# Side-chain replacements in a nanobody against a Fic/DOC family protein

Target, a Fic/DOC family protein from Eubacteriales: MQPLTTEPDFTYYKNLHRMLFEELYDWAGQVRTINMSKLRTAFCPAMEIETTANKVFARLKANRYLSALPRVELISELADLYDSINYLHPFREGNGRVQRLYFRQLARWIGRSINFAEVDGDRMMIATIHASAGVMDDLRQVFDKILE

Starting nanobody (VHH): EVQLQASGGGLVQAGGSLRLSCAASGRTSRIATMAWFRQAPGKEREFVTAISLRHGIDSYTDSVKGRFTISRDNAKNTVYLEMNSLKPEDTAVYYCATARQSLLFTAGTEGRYDYWGQGTQVTVSS

Computed backbone of the complex, before any changes:
């Protein structure tokens, strides 16, 4: 259990994976070393994961973890961040579960709430596939539904 | 199917200026991000700047901040790179690239870009 006073940076993200999977995988919390793809979409090259993650989370930190955004802008930024972390795909397994946990914690950190139970897994999967092809409408609609 | 034509390169003295152009044709309505990358001899290609067309947000690598400006001409489906106070270290082939995503968080990541131009040479002499 990580306290809300811990800054939700990439170290925090990796620690969430360790917390969730340490009893299952000896590599819990460690970024993958092999390149991966899903269907026809390549994820971030393994050699670039740390560098790419540092840039993503640096921008997030520079924007105060999205804490000062009105709802419409927050939805758009959350959807783009979700797509960016999908591309990053930092671990060999458990990426989806860590990602959903992280977004719940990020929302909590900035005084908001996200409830992924408001959307079924097939709708989320389709939305992320469309986002990877540049069509963000479905993913924004998902966040509009799940963000309180 | 997006085709990108980069132009405007050349030889310039240090301290000088150049303006690069990248004209997009084909299915340009799907473009959400346009960017410039550069590759110096013997080095890996590196991010220079990008503009998110839906949000109007631009970003720059640190070494070019305050000297380079990215802009877009909507009527011509063209982006420009205004390069001022050029240094010999700016010598490279400059490539434009486009992506279908806004890339607010991953603009500097080559793997996110769908289409690439052929490049234009910029040479800055001392």
């Amino acid at each position: 259990m990580q306290p809300l006073t811990t800054e939700p940076d990439f170290t925090y993200y990796k620690n969430l994976h360790r917390m969730l999977f340490e009893e299952l995988y000896d590599w819990a919390g460690q970024v993958r070393t092999i390149n991966m793809s899903k269907l026809r979409t390549a994820f971030c090259p393994a050699m670039e994961i740390e560098t790419t993650a540092n840039k993503v989370f640096a921008r997030l930190k520079a924007n105060r973890y999205l804490s000062a955004l009105p709802r419409v802008e927050l939805i758009s930024e959350l959807a783009d961040l979700y797509d960016s972390i999908n591309y990053l795909h930092p671990f060999r397994e458990g990426n989806g579960r860590v990602q959903r946990l992280y977004f719940r914690q990020l929302a909590r950190w900035i005084g908001r709430s996200i409830n992924f139970a408001e959307v079924d897994g097939d709708r989320m999967m389709i939305a992320t596939i469309h986002a990877s092809a540049g069509v963000m409408d479905d993913l924004r609609q998902v966040f509009d539904k799940i963000l309180e | 199917e997006v085709q990108l034509q980069a132009s405007g390169g050349g030889l310039v003295q240090a301290g000088g200026s150049l303006r690069l152009s990248c004209a997009a044709s084909g299915r340009t309505s799907r473009i959400a991000t346009m960017a410039w990358f550069r590759q110096a001899p013997g080095k890996e290609r590196e991010f220079v700047t990008a503009i998110s067309l839906r949000h109007g947000i631009d970003s720059y690598t640190d070494s070019v901040k305050g000297r380079f400006t990215i802009s877009r001409d909507n009527a011509k489906n063209t982006v420009y790179l205004e390069m001022n106070s050029l240094k010999p270290e700016d010598t490279a082939v400059y490539y434009c690239a486009t992506a279908r995503q806004s890339l607010l968080f991953t603009a500097g990541t080559e793997g996110r870009y769908d289409y690439w131009g052929q490049g234009t040479q910029v040479t800055v002499s001392s």

The target site was mostly helical. It combined a hydrophobic patch (Val56, Leu60, Leu81) with basic residues (Lys55, Arg59), acidic residues (Glu77, Asp80, Asp83), Tyr87 and the segment from Ala131 to Met136. The binder engaged it mainly through CDR3.

All structures and binding effects described here were computed, not measured. Each variant was made from, and compared with, the best design up to that point, called the template. Residues are numbered sequentially along each chain, not by an antibody scheme.

## Arginine 100 to lysine, leucine 103 to phenylalanine, leucine 104 to lysine, arginine 112 to tyrosine

In CDR3, Arg100 rested on target Ala133, Leu103 grazed target Asp80, and the Leu104 backbone hydrogen-bonded to target Arg59 and Asp80. Binder Arg112 formed a salt bridge with target Asp83 and lay against Tyr87.

The variant was predicted to bind far worse. It had no reliable pose, so contacts could not single out a cause.

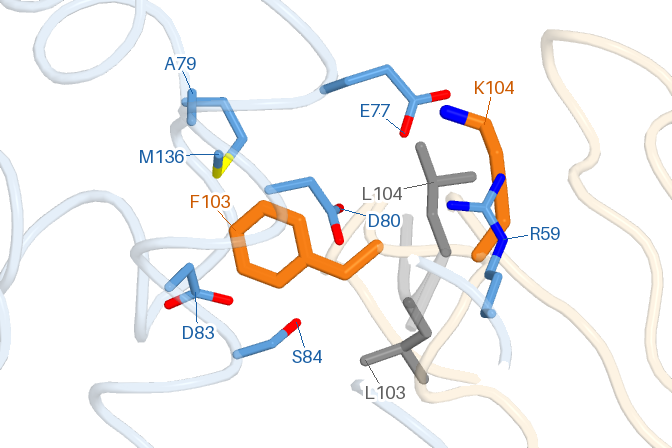
Leucine 104 to lysine and leucine 103 to phenylalanine, overlaid on the template pose near target Arg59 and Asp80, with old side chains gray, new ones orange and target residues blue. Here and below, any dashes link polar atoms that lie close in one sampled model; the discussion ignores those that don't recur across predictions.

## Isoleucine 57 to phenylalanine, leucine 104 to asparagine, threonine 106 to alanine, glycine 111 to aspartate

Binder Leu104 packed against target Asp80. The other contacts were light: Ile57 in CDR2 with target Arg59, Thr106 with target Thr52, Val56 and Ser84, and Gly111 with target Tyr87.

Modelled recognition of the target was much poorer, with no dependable placement. Losing Leu104 again may have contributed, but its effect was not isolated.

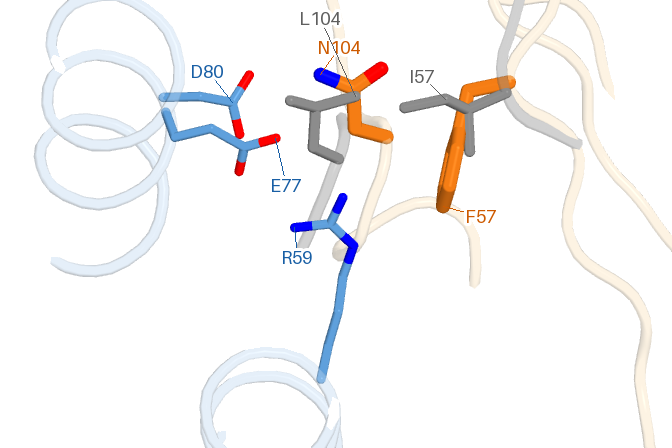
Leucine 104 to asparagine and isoleucine 57 to phenylalanine, overlaid on the template pose near target Arg59 and Asp80.

## Arginine 30 to serine, glutamine 101 to arginine, threonine 109 to leucine, glycine 111 to serine

Arg30 in CDR1 had no persistent contact. In CDR3, Gln101 hydrogen-bonded to the backbone of target Ser132, while Thr109 and, more lightly, Gly111 touched target Tyr87.

Computed binding was far weaker. The complex was too uncertain to explain the loss.

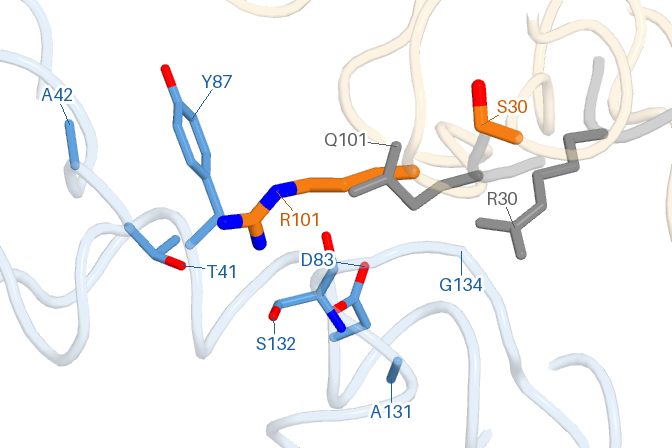
Glutamine 101 to arginine and arginine 30 to serine, with target Asp83, Tyr87 and Ser132.

## Arginine 100 to threonine, leucine 103 to glycine, phenylalanine 105 to alanine, glycine 108 to aspartate

Binder Phe105 sat among target Val56, Arg59, Leu60, Asp80 and Leu81. Arg100 met target Ala133, while binder Leu103 and Gly108 brushed target Asp80 and Lys55, respectively.

This variant was expected to bind much more weakly than the template. No pose was credible, though removing the ring plausibly left the hydrophobic patch unfilled.

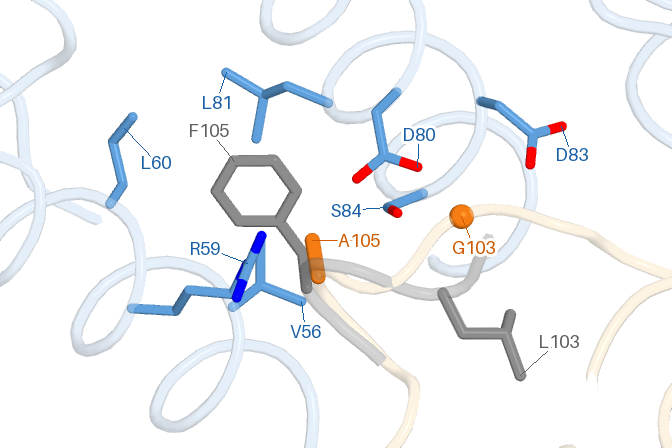
Phenylalanine 105 to alanine and leucine 103 to glycine, with target Val56, Leu60 and Leu81.

## Arginine 100 to phenylalanine, phenylalanine 105 to tyrosine, glycine 108 to leucine, arginine 112 to tyrosine

These CDR3 residues had faced, in order, target Ala133, the hydrophobic patch, Lys55, and Asp83 with Tyr87.

The variant was predicted to bind far worse and could not be placed reliably. Burying a hydroxyl or losing the Arg112 salt bridge could each have been costly.

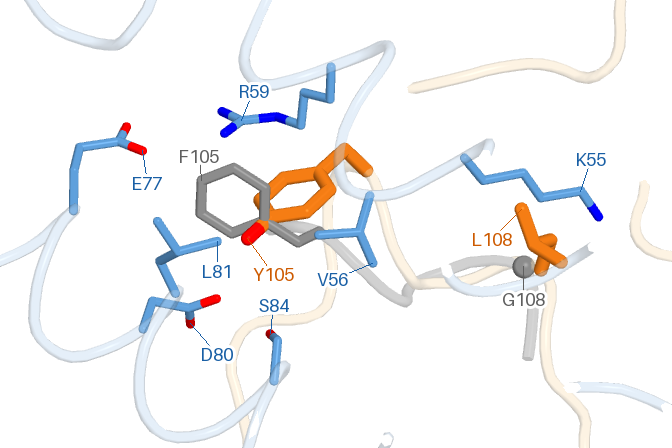
Phenylalanine 105 to tyrosine and glycine 108 to leucine, overlaid on the template pose near target Lys55, Val56 and Leu81.

## Isoleucine 57 to threonine

Ile57 in CDR2 made only glancing contact with target Arg59.

Predicted recognition was better, and the variant became the template. Thr57 made no lasting contact, and binder Arg54 no longer lay near the like-charged target Arg140. A smaller, polar residue may have suited this peripheral position, although the contacts gave no firm explanation.

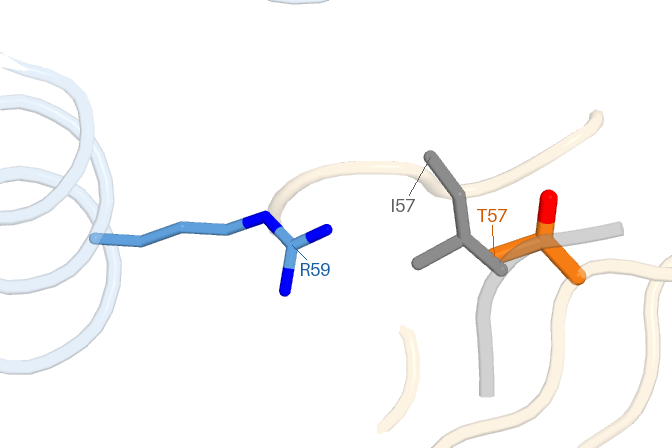
Isoleucine 57 to threonine, with target Arg59.

## Alanine 107 to proline

Ala107 in CDR3 had no consistent contact with the target.

Computed binding was weaker, and the pose was uncertain. Proline restricts the backbone, which may not have suited this version of the loop.

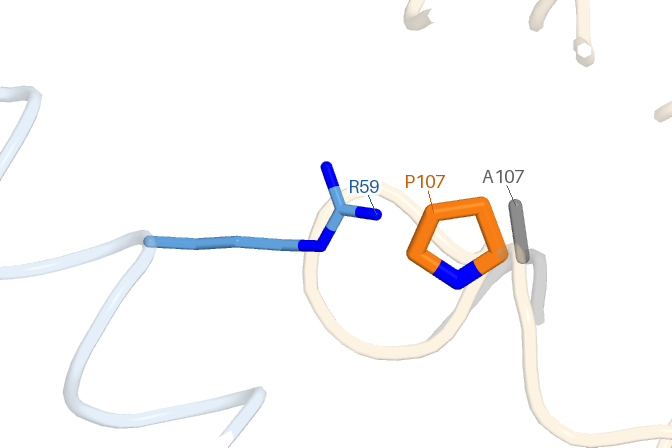
Alanine 107 to proline, with target Arg59.

## Arginine 100 to phenylalanine, phenylalanine 105 to asparagine, glycine 111 to alanine, arginine 112 to lysine

Binder Arg100 lay on target Ala133, and Phe105 filled the hydrophobic patch. Binder Gly111 and Arg112 bordered target Tyr87, with the arginine also pairing with Asp83.

Much weaker binding was expected, and no trustworthy pose emerged. Polar asparagine was probably a poor substitute for the ring, though the other replacements may have shared the blame.

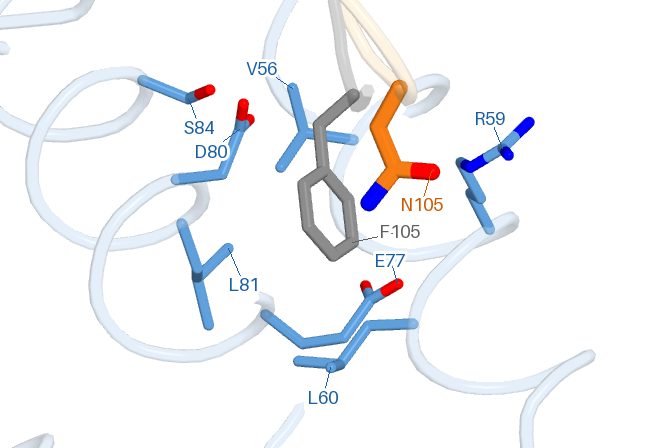
Phenylalanine 105 to asparagine, overlaid on the template pose near target Val56, Leu60 and Leu81.

## Glutamine 101 to lysine, alanine 107 to proline, glycine 108 to aspartate, threonine 109 to isoleucine

Binder Gln101 bonded to the backbone of target Ser132, and Thr109 leaned on target Tyr87. Ala107 and Gly108 had no stable contacts in this template.

The variant was predicted to bind far better, and all four replacements were carried forward. Lys101 formed a salt bridge with target Asp83, hydrogen-bonded to the Ala131 and Ser132 backbones, and packed against Gly134 and Met136. Pro107 rested on target Arg59, Asp108 paired with target Lys55 and Arg59, and Ile109 stayed on target Tyr87.

Elsewhere, binder Ser102 and the Phe105 backbone took over hydrogen bonding to target Asp80 and Arg59 from Leu104. Arg100 left target Ala133, and binder Arg54 again neared target Arg140. Charge complementarity likely helped, but no replacement could take sole credit. Both Pro107 and Asp108 had appeared in poorer variants, suggesting that context mattered.

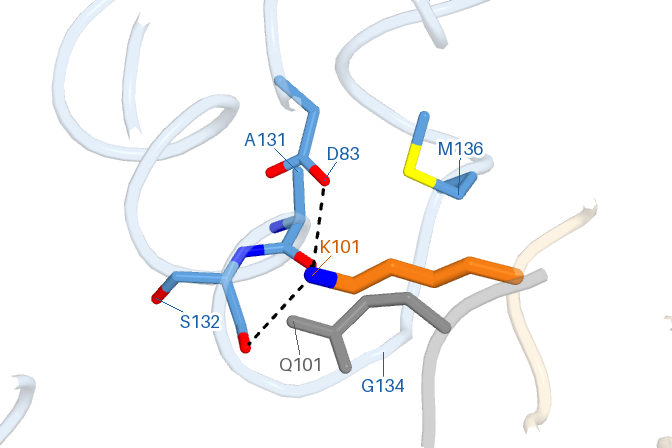
Glutamine 101 to lysine, with target Asp83, Ala131, Ser132 and Met136.

## Phenylalanine 105 to isoleucine

Binder Phe105 packed against target Arg59, Leu60, Asp80 and Leu81.

Modelled recognition was much poorer, without a reliable pose. Hydrophobicity alone seemed insufficient, and the patch probably needed the reach and flat face of the ring.

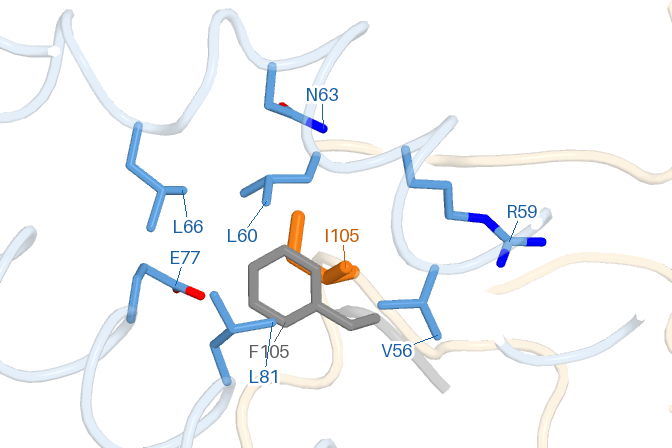
Phenylalanine 105 to isoleucine, with target Arg59, Leu60 and Leu81.

## Serine 102 to lysine

Ser102 in CDR3 hydrogen-bonded to target Asp80.

Computed binding was essentially unaltered, and serine was retained. Lys102 formed a salt bridge with target Glu77, while the binder's Leu104 backbone regained its bond to Asp80. Exchanging one polar contact for another apparently brought no net gain.

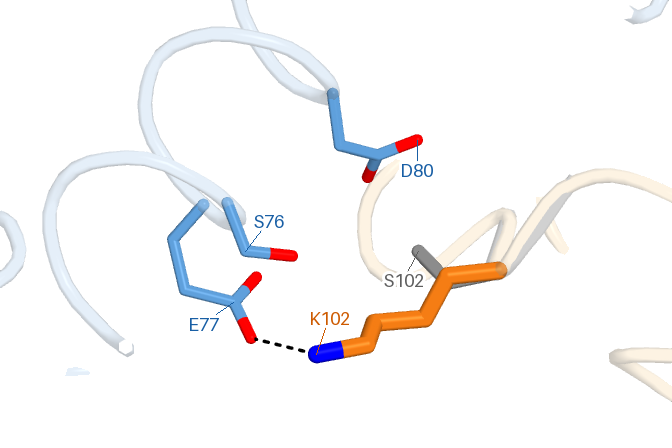
Serine 102 to lysine, with target Glu77 and Asp80.

## Proline 107 to glutamine

Binder Pro107 lay against target Arg59.

The variant was expected to bind about as tightly as the template and was not adopted. Gln107 only grazed Arg59, and the links from binder Asp108 to target Lys55 and from Ser102 to target Asp80 disappeared. Renewed contacts of binder Arg100 and Leu104 with target Ala133 and Asp80 may have compensated.

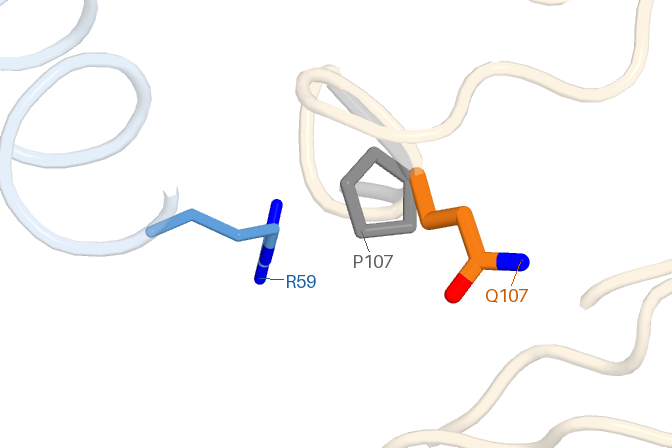
Proline 107 to glutamine, with target Arg59.

## Lysine 101 to asparagine

Binder Lys101 linked target Asp83 with the backbones of Ala131 and Ser132.

The variant was predicted to bind far worse. Asn101 kept only the packing against target Met136, presumably because it lacked both the length and the charge for the other contacts.

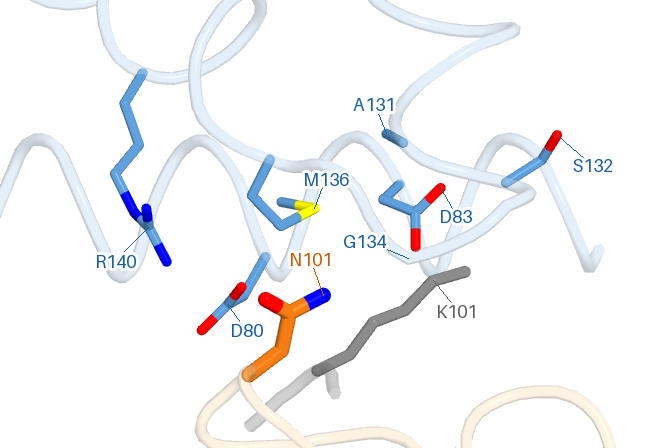
Lysine 101 to asparagine, with target Asp83, Ala131 and Met136.

## Proline 107 to alanine

This replacement restored the starting residue where binder Pro107 met target Arg59.

Predicted recognition was much poorer, and the placement was unreliable. Since glutamine had been tolerated, rigidity alone was an unlikely explanation. Alanine may have offered too little surface in the altered loop, although it had been preferred to proline in the earlier one.

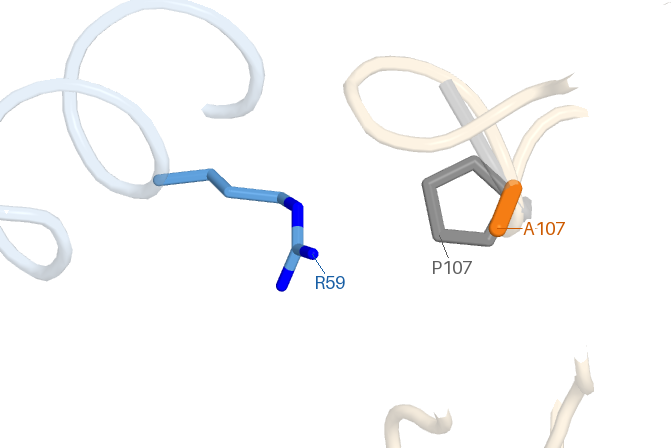
Proline 107 to alanine, with target Arg59.

## Serine 52 to asparagine

Ser52 in CDR2 made no sustained contact with the target.

Computed binding was tighter, and the variant became the template. Asn52 lightly touched target Glu77. Binder Ser102 moved its hydrogen bond to Glu77 while packing against target Asp80, the Leu103 backbone bonded to Asp80, and Lys101 lost contact with target Gly134. The benefit was probably indirect, through the seating of CDR3.

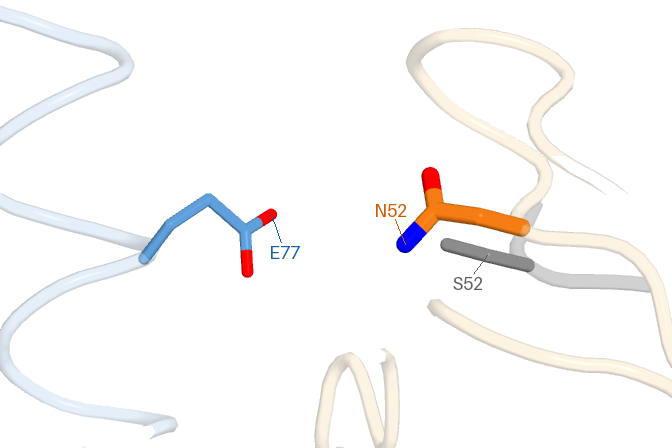
Serine 52 to asparagine, with target Glu77.

## Isoleucine 109 to leucine

Ile109 in CDR3 packed against target Tyr87.

About equal binding was expected, and isoleucine stayed. Leu109 made the same contact, suggesting that either aliphatic shape suited the tyrosine ring.

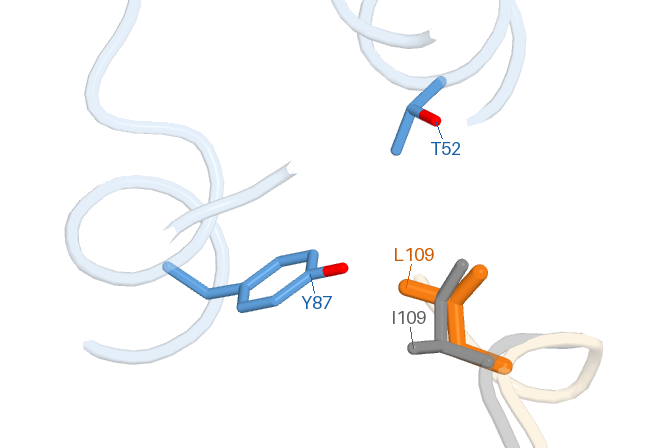
Isoleucine 109 to leucine, with target Thr52 and Tyr87.

## Lysine 101 to glycine

Binder Lys101 engaged target Asp83, Met136 and the Ala131 backbone.

The variant was predicted to bind far worse. Gly101 merely skimmed target Gly134 and Met136, and binder Leu104 lost its packing against target Asn63 and Glu77. New contacts from binder Ser102 and Thr106 apparently could not offset the missing lysine.

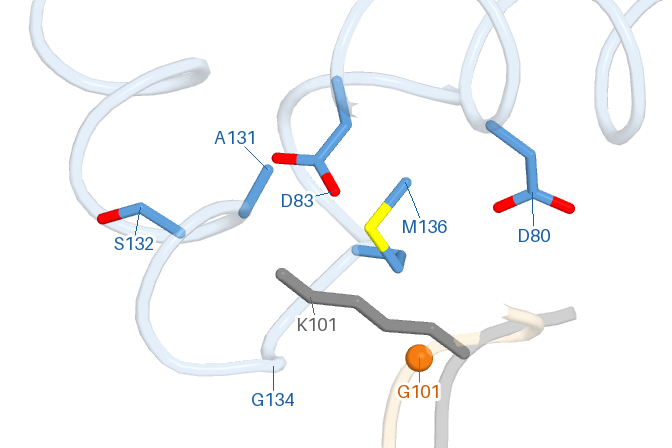
Lysine 101 to glycine, with target Asp83, Gly134 and Met136.

## The selected design and the target's preferences

The best design overall was the serine 52 to asparagine variant, which also carried Thr57, Lys101, Pro107, Asp108 and Ile109. It was predicted to bind far better than the starting nanobody, with a confidently modelled interface.

Final sequence: EVQLQASGGGLVQAGGSLRLSCAASGRTSRIATMAWFRQAPGKEREFVTAINLRHGTDSYTDSVKGRFTISRDNAKNTVYLEMNSLKPEDTAVYYCATARKSLLFTPDIEGRYDYWGQGTQVTVSS

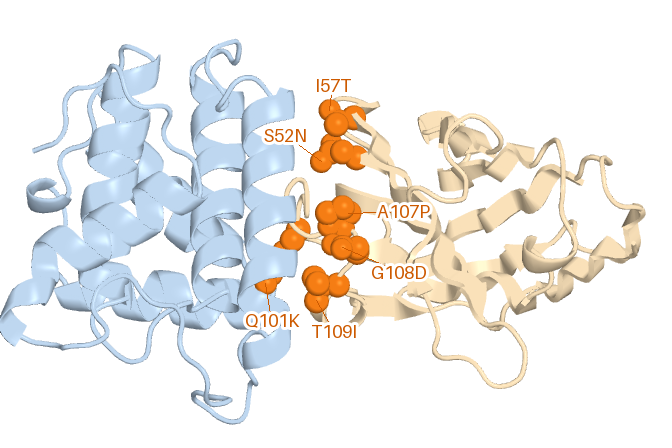
The final complex, with the target pale blue, the binder pale orange and side chains that differ from the start as orange spheres.

The predictions favored a CDR3 with two anchors: phenylalanine at 105 on the target's hydrophobic patch, and a long, positive lysine at 101 reaching target Asp83 and the Ala131 backbone. Binder Asp108 opposite target Lys55 and Arg59, and Arg112 opposite target Asp83, completed the charge pairing, though neither was tested alone. Binder residues 102 to 104 supplied hydrogen bonds to target Glu77 and Asp80.

Around this core, the predictions favored proline or glutamine at binder position 107, isoleucine or leucine at 109, and polar Asn52 and Thr57 in CDR2. They disfavored short, neutral residues at 101, loss of the ring at 105, and alanine at 107 once the surrounding loop had changed.